A nanobody and its variants against a TIGR04076 family protein

The starting design is a nanobody that sits against a group of strands on its target, a TIGR04076 family protein. Every structure here is computed, and every effect reflects a model's assessment of the interface rather than a measurement.

Target sequence: MAHYADTSVNSLEGDTFQLYDLRIEVVCPPGERIMCGAKEGDYFTLEGEMLYLPPGQGISIYSLGAVLPLLAAKQRMTSKNDWMSTDADVACPDPNCPSRLRIVRTGVRTFKHGDTTVVPLHPKGPAKE

Starting nanobody: EVQLVESGGGLVQPGGSLRLSCAASGFDLSNYLISWVRQAPGKGLEWIGRIDFEGDLKYNPSLKSLVTISRDNSKNTLYLQMNSLRAEDTATYYCARGWVTAGETRISRREVPYWGQGTTVTVSS

Predicted starting complex, target first:
């Protein structure tokens, strides 16, 4: 777990933290054809740490795999100068498919440490973190 | 629960002005991206504009000169000010949470998971 000065955390109560909610959507350049089985407008969301799909919609397992490494990072509040704050598009794993998965931060959700884990915020006794 | 309730619609004459409200409950409106959307009778949904959780505004270019979005965080309420109204602005107006694709001016209900019930504006002499 990385620890650094996150200026957004300084505005929170001492036992809370924030994550961005996300929307991940299929986009395609005008006039291009999606080759990976996804449809333009398909999407899923992360609301807190839960992923939600619209009823009846699938997601390509290969496209999901391409975007997964970025999702938890996109939810964390990092420096506004971090490329994580600017770069949104993830290419389709098929080099012949022009589609992108676009990651959009859609909101800020507040959590209380004690509601999310049983691990104490400050470990008891002498400890090295 | 997440709720959005629009109000302020009604009958207005061409050239008139109207201010719509969107009251949010079950969440803090200032923490989310919220859009105004409208649907004219027999037409598809048209995106009007949005405010994001940093307070940044974006508008549909074709409507930008006619509308202003504002927010009152103490009342957890979003506003849409409309001026110089025309008959073509007759529509049901909605606020919606959770989405807007950058650069898109048309949307579907599937793309916006949280909606209000809408408020109807009729522009007629």
């Amino acid at each position: 777990m990385a620890h650094y000065a996150d200026t957004s955390v300084n505005s929170l109560e001492g036992d809370t933290f924030q994550l961005y909610d996300l929307r991940i959507e299929v986009v395609c350049p005008p006039g291009e054809r999606i080759m990976c089985g996804a449809k333009e407008g398909d999407y899923f969301t992360l609301e807190g740490e839960m992923l939600y799909l619209p009823p009846g919609q699938g997601i390509s397992i290969y496209s999901l795999g391409a975007v997964l490494p970025l999702l938890a990072a996109k939810q964390r509040m990092t420096s506004k100068n971090d490329w994580m704050s600017t770069d949104a598009d993830v290419a389709c794993p098929d080099p012949n498919c022009p589609s992108r998965l676009r990651i959009v931060r859609t909101g800020v959700r507040t959590f209380k440490h004690g509601d999310t884990t049983v691990v104490p915020l400050h470990p008891k006794g002498p400890a090295k973190e | 629960e997440v709720q959005l309730v629009e109000s302020g619609g009604g009958l207005v004459q061409p050239g008139g002005s109207l201010r719509l409200s969107c009251a949010a409950s079950g969440f803090d409106l200032s923490n989310y991206l919220i859009s105004w959307v409208r649907q004219a009778p027999g037409k598809g949904l048209e995106w009007i504009g949005r405010i994001d959780f940093e307070g940044d505004l974006k508008y549909n270019p074709s409507l930008k000169s006619l509308v202003t979005i504002s927010r009152d965080n103490s009342k957890n309420t979003l506003y849409l000010q409309m001026n110089s109204l025309r008959a073509e602005d007759t529509a049901t107006y909605y606020c919606a949470r959770g989405w807007v694709t950058a650069g898109e001016t048309r949307i579907s209900r599937r793309e916006v998971p949280y909606w209000g019930q809408g408020t109807t504006v009729t522009v007629s002499s």

Numbering is sequential along each chain, with no antibody scheme applied. In CDR1, N31 and L33 form backbone-to-backbone hydrogen bonds with target V108 and T106, and Y32 rests on target G107. F53 in CDR2 covers target Y20 and the stretch from R105 to V108. CDR3 makes largely polar contacts, including those with target R23, E25, Y43 and E47. Each mutant is compared with the parent sequence, the best design at that point.

The N31->V mutant looks, in the prediction, like a large step backward. N31 both bonds to and lies against target V108, whereas the mutant cannot be placed reliably. Valine has the same backbone groups, so its branched, nonpolar side chain may disturb the loop shape that presents them.

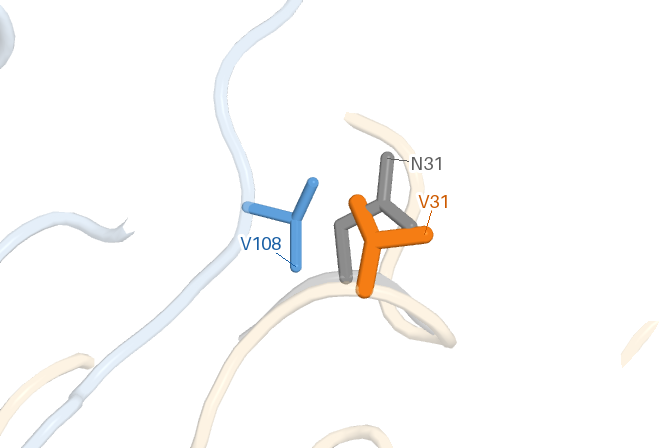
N31->V beside target V108, with the old side chain gray, the new one orange and the target blue. Here and below, any dashes link polar atoms that lie close in one sampled model; the text counts only contacts that most of the models share.

For N31->V with Y32->H, the computed verdict is a heavy loss. Histidine offers a smaller, more polar ring where tyrosine covered target G107. The binding mode is again uncertain, and since the valine alone is so costly, the histidine's own effect cannot be read.

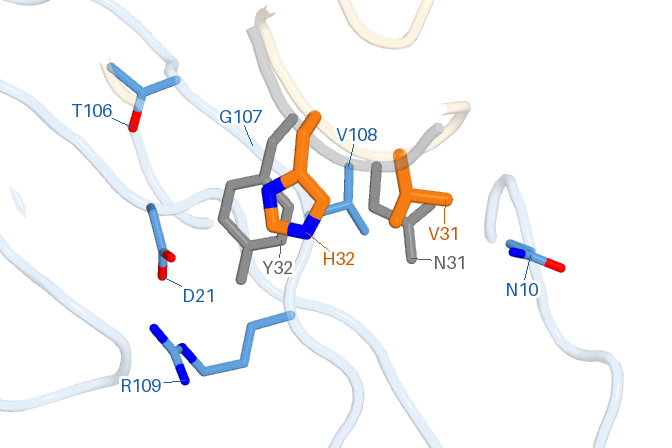
Y32->H and N31->V with target N10, D21 and T106 through R109.

Carrying L33->Y and T101->N, the binder is predicted to bind like the parent sequence. Y33 keeps the backbone bond to target T106 and also leans on it, while N101 in CDR3 gives up a hydrogen bond to target E25. Elsewhere, binder Y32 meets target D21 and binder R97 gains a salt bridge to target E47. Gains and losses may cancel, and neither mutation is kept.

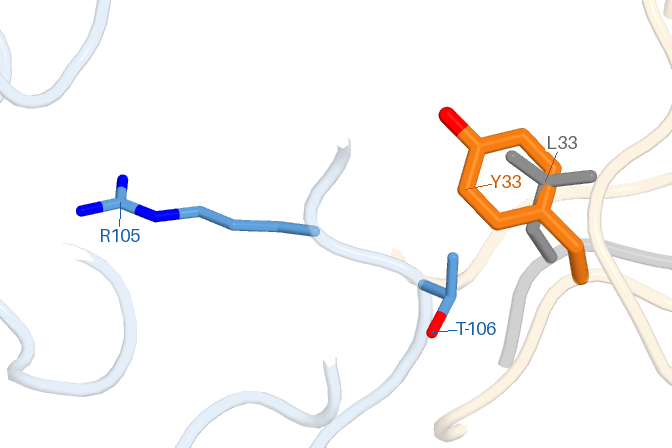
L33->Y with target R105 and T106.

In the mutant with Y32->S and G98->T, modelled binding is greatly diminished. Serine removes the ring over target G107, and threonine adds bulk to a CDR3 position that only grazes target R23 and T106. Either lost packing or crowding could be responsible, but no dependable structure emerges to distinguish them.

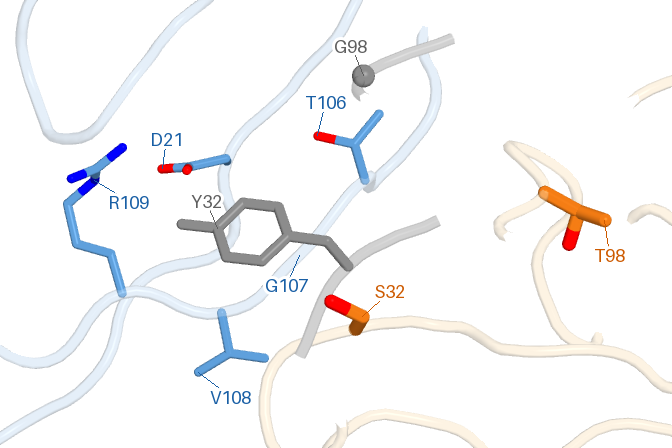
Y32->S and G98->T with target D21 and T106 through R109.

For the variant with Y32->S and L33->V, predicted affinity falls sharply. Both side chains shrink where CDR1 runs along target T106 and G107, and the nanobody no longer has a well-defined position. The smaller residues may give the backbone pairing too little support.

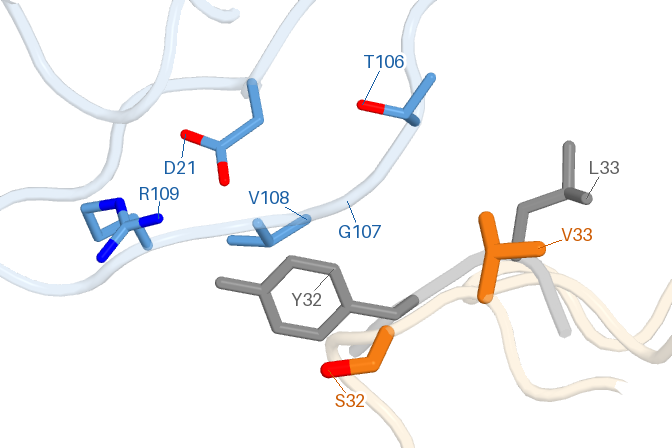
Y32->S and L33->V with target D21 and T106 through R109.

For L33->V with R110->K, expected binding is steady, and the parent sequence stands. V33 keeps the backbone bond and nestles against target T106, which suggests that Y32->S drove the preceding loss. In CDR3, K110 retains the backbone bond to target Y43 but loses arginine's salt bridge to target D42 and hydrogen bond to target Q57. Those side-chain contacts appear dispensable.

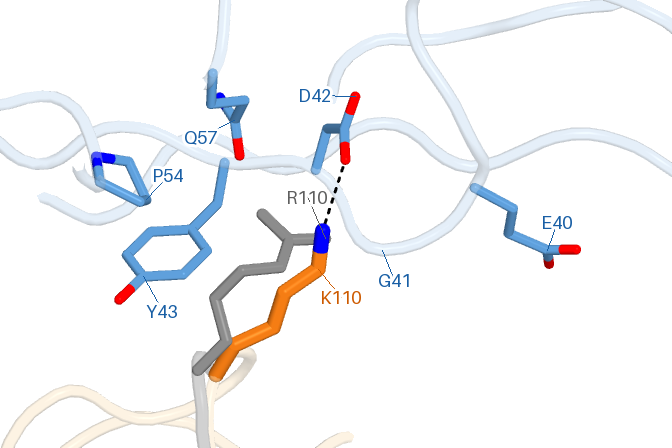
R110->K with target E40 through Y43, P54 and Q57.

The mutant with Y32->N and P113->R looks like a step backward in the model. Asparagine takes the aromatic surface off target G107, and a flexible, charged arginine replaces the rigid CDR3 proline that brushes target Y43. The resulting placement is unreliable, and neither mutation can be singled out.

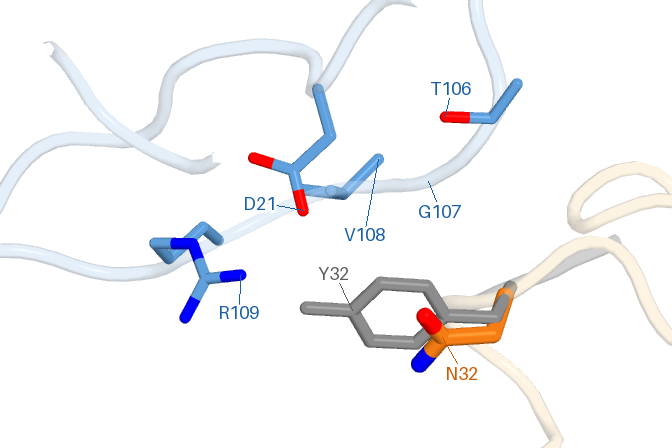
Y32->N with target D21 and T106 through R109.

For N31->Q with W99->R, the predicted verdict is a severe loss. Glutamine lengthens the side chain at target V108. In CDR3, W99 lay against target R23 and hydrogen-bonded to target E25, so arginine there could meet repulsion from R23. This remains conjecture, since two residues change and the model settles on no clear arrangement.

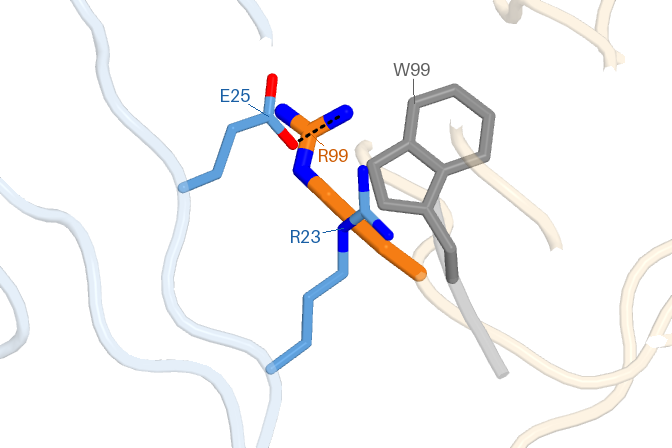
W99->R with target R23 and E25.

Carrying E111->S, the binder is expected to bind like the parent sequence, which is retained. Serine makes the same backbone hydrogen bond to target R23 as glutamate does, so this CDR3 position seems not to need a negative charge, even beside an arginine.

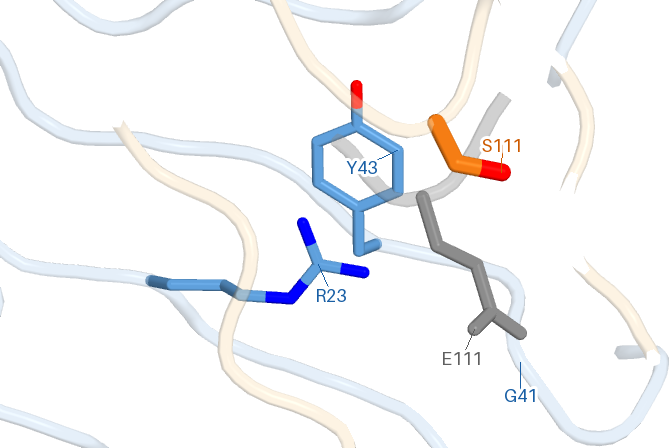
E111->S with target R23, G41 and Y43.

In the F53->W mutant, computed binding is enhanced. Tryptophan touches the same target residues as phenylalanine, Y20 and R105 through V108. Its larger ring system plausibly covers them more fully, particularly where target G107 has no side chain to obstruct a flat ring. This mutant becomes the parent sequence.

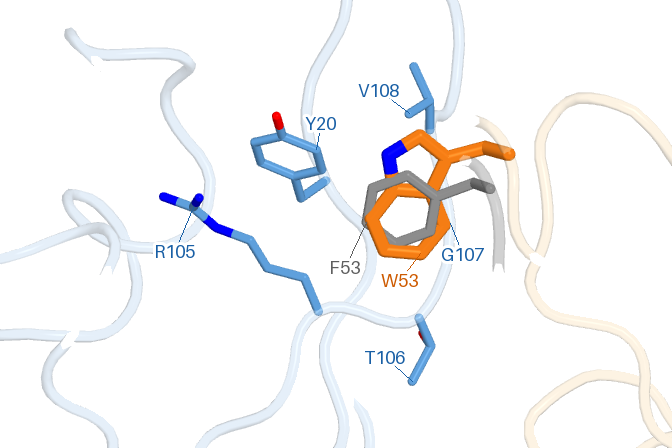
F53->W with target Y20 and R105 through V108.

For the R110->Y variant, predicted affinity stays level. In the new parent sequence, R110 hydrogen-bonds to the backbone of target E40 and G41, whereas tyrosine lies against G41. Polar bonding and ring packing seem about equally useful here, and arginine stays.

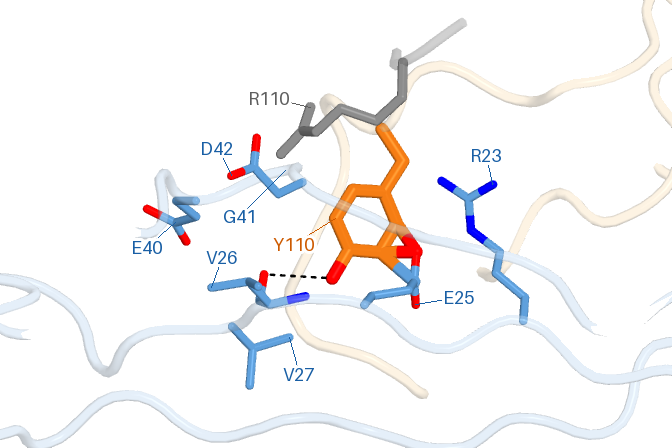
R110->Y with target R23, E25 through V27 and E40 through D42.

For A102->V, modelled binding is steady. This CDR3 alanine makes a backbone hydrogen bond to target R102, which valine only skims. New contacts may compensate, namely a salt bridge from binder R106 to target E40 and a hydrogen bond from binder S108 to target R23. The mutation is not carried forward.

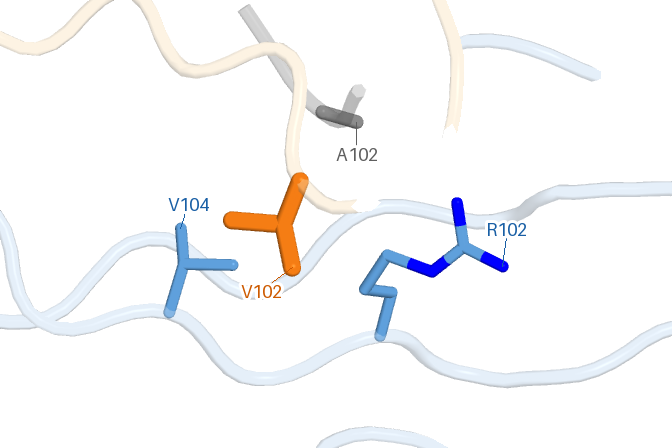
A102->V with target R102 and V104.

The mutant with W53->F and R110->K looks like a setback in the prediction. F53 meets the same target patch with a smaller ring, and K110 trades bonds to target E40 and G41 for a backbone bond to target Y43. The nanobody shifts, and its W99 comes against target R23. The smaller ring is the likelier cause, given the earlier comparison at position 53 alone.

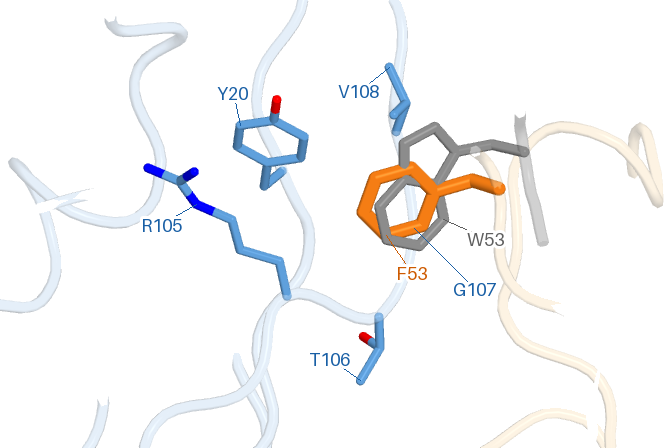
W53->F with target Y20 and R105 through V108.

For L33->Y with W53->F, the computed verdict is a large loss. L33 and W53 both press on target T106, and replacing them leaves no trustworthy placement. Losing tryptophan probably contributes, but Y33 and F53 were tolerated together when accompanied by T101->N, so the contacts do not explain the size of the drop.

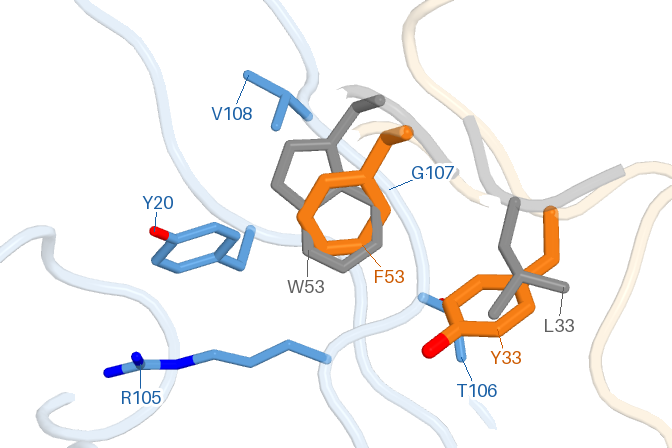
W53->F and L33->Y with target Y20 and R105 through V108.

Carrying E104->P and V112->A, both in CDR3, the binder is predicted to bind better than the parent sequence. Position 104 has no persistent target contact before or after, and A112 lightly touches target R23 and Y43 where valine grazed only Y43. These contacts explain little. Proline may stiffen the loop, and it removes a charge that lay near target E40 in the starting design, but neither mutation is isolated. Both enter the parent sequence.

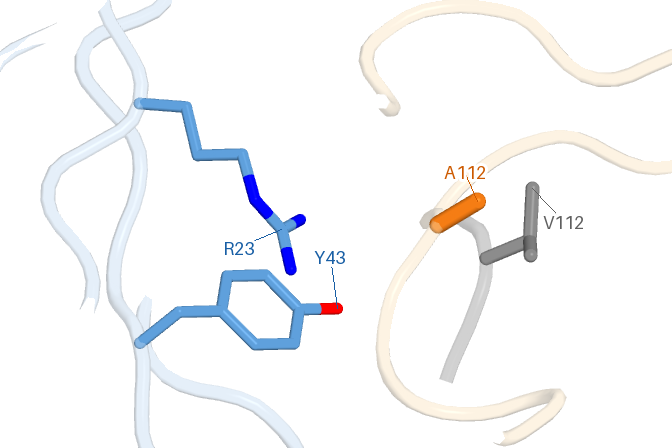
V112->A with target R23 and Y43.

In the mutant with W99->L and E111->S, expected binding is greatly enhanced. W99 has no lasting target contact in this parent sequence, and leucine makes none either. S111 keeps the backbone bond to target R23 while giving up packing against target Y43, and binder G98 gains its own backbone bond to R23. The smaller side chains may let CDR3 settle closer to the strand. E111->S alone was neutral, but in a different background, so the credit stays with the pair, and both are kept.

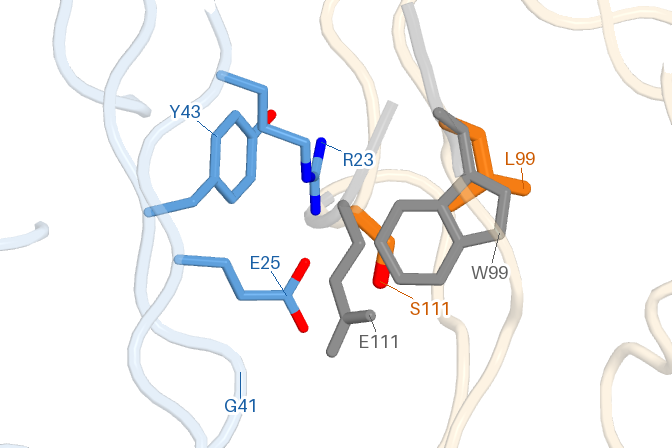
E111->S and W99->L with target R23, E25, G41 and Y43.

For the variant with L33->F and S111->D, predicted affinity falls steeply. F33 still bonds to and rests on target T106, and D111 keeps the backbone bond to target R23, so the contacts leave the loss unexplained. A ring at 33 might crowd binder W53, or aspartate might fit the altered CDR3 poorly. Neither mutation is kept.

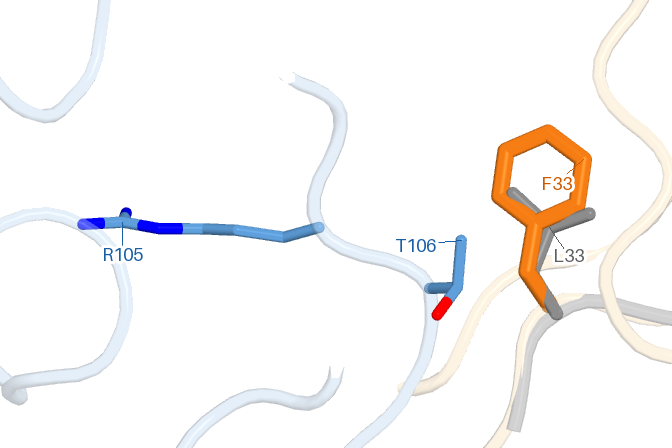
L33->F with target R105 and T106.

The best design of the series carries F53->W, W99->L, E104->P, E111->S and V112->A. Its interface is modelled with confidence, and it is predicted to bind far better than the starting design.

Final nanobody: EVQLVESGGGLVQPGGSLRLSCAASGFDLSNYLISWVRQAPGKGLEWIGRIDWEGDLKYNPSLKSLVTISRDNSKNTLYLQMNSLRAEDTATYYCARGLVTAGPTRISRRSAPYWGQGTTVTVSS

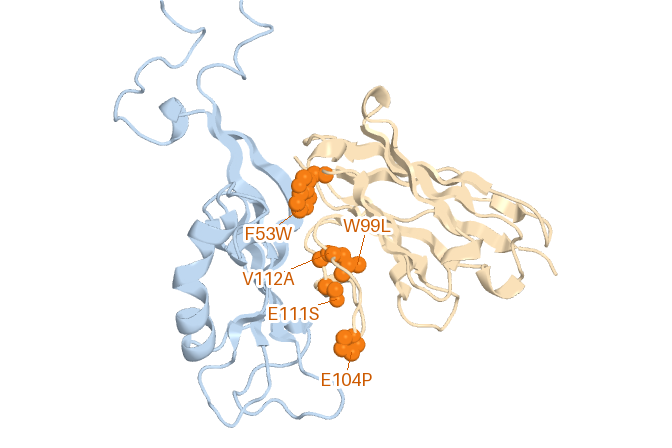
The final complex, with the target pale blue, the binder pale orange and the side chains that differ from the start as orange spheres.

The predictions favor a binder that holds this target's strands through backbone hydrogen bonds and covers the neighboring surface with aromatic rings. Binder N31 and L33 pair with target V108 and T106, Y32 lies over target D21 and G107, and position 53 does better with tryptophan than phenylalanine. Every mutant that replaces N31 or Y32 fares worse, although only N31->V is seen alone. Leucine or valine suits position 33, while aromatic residues there are a risk.

In CDR3, the favored design makes backbone bonds from G98 and S111 to target R23 and from R110 to target Y43. Around them, binder V100 rests on target R23 and V104, P113 meets target Y43, and R97 and Y114 engage target E47 through charge and hydrogen bonding. Position 110 accepts varied side chains. The predictions prefer L99 with S111 and P104 with A112, pairs that reduce bulk and negative charge, and they disfavor the combinations that put threonine at 98, arginine at 99 or 113, or aspartate at 111.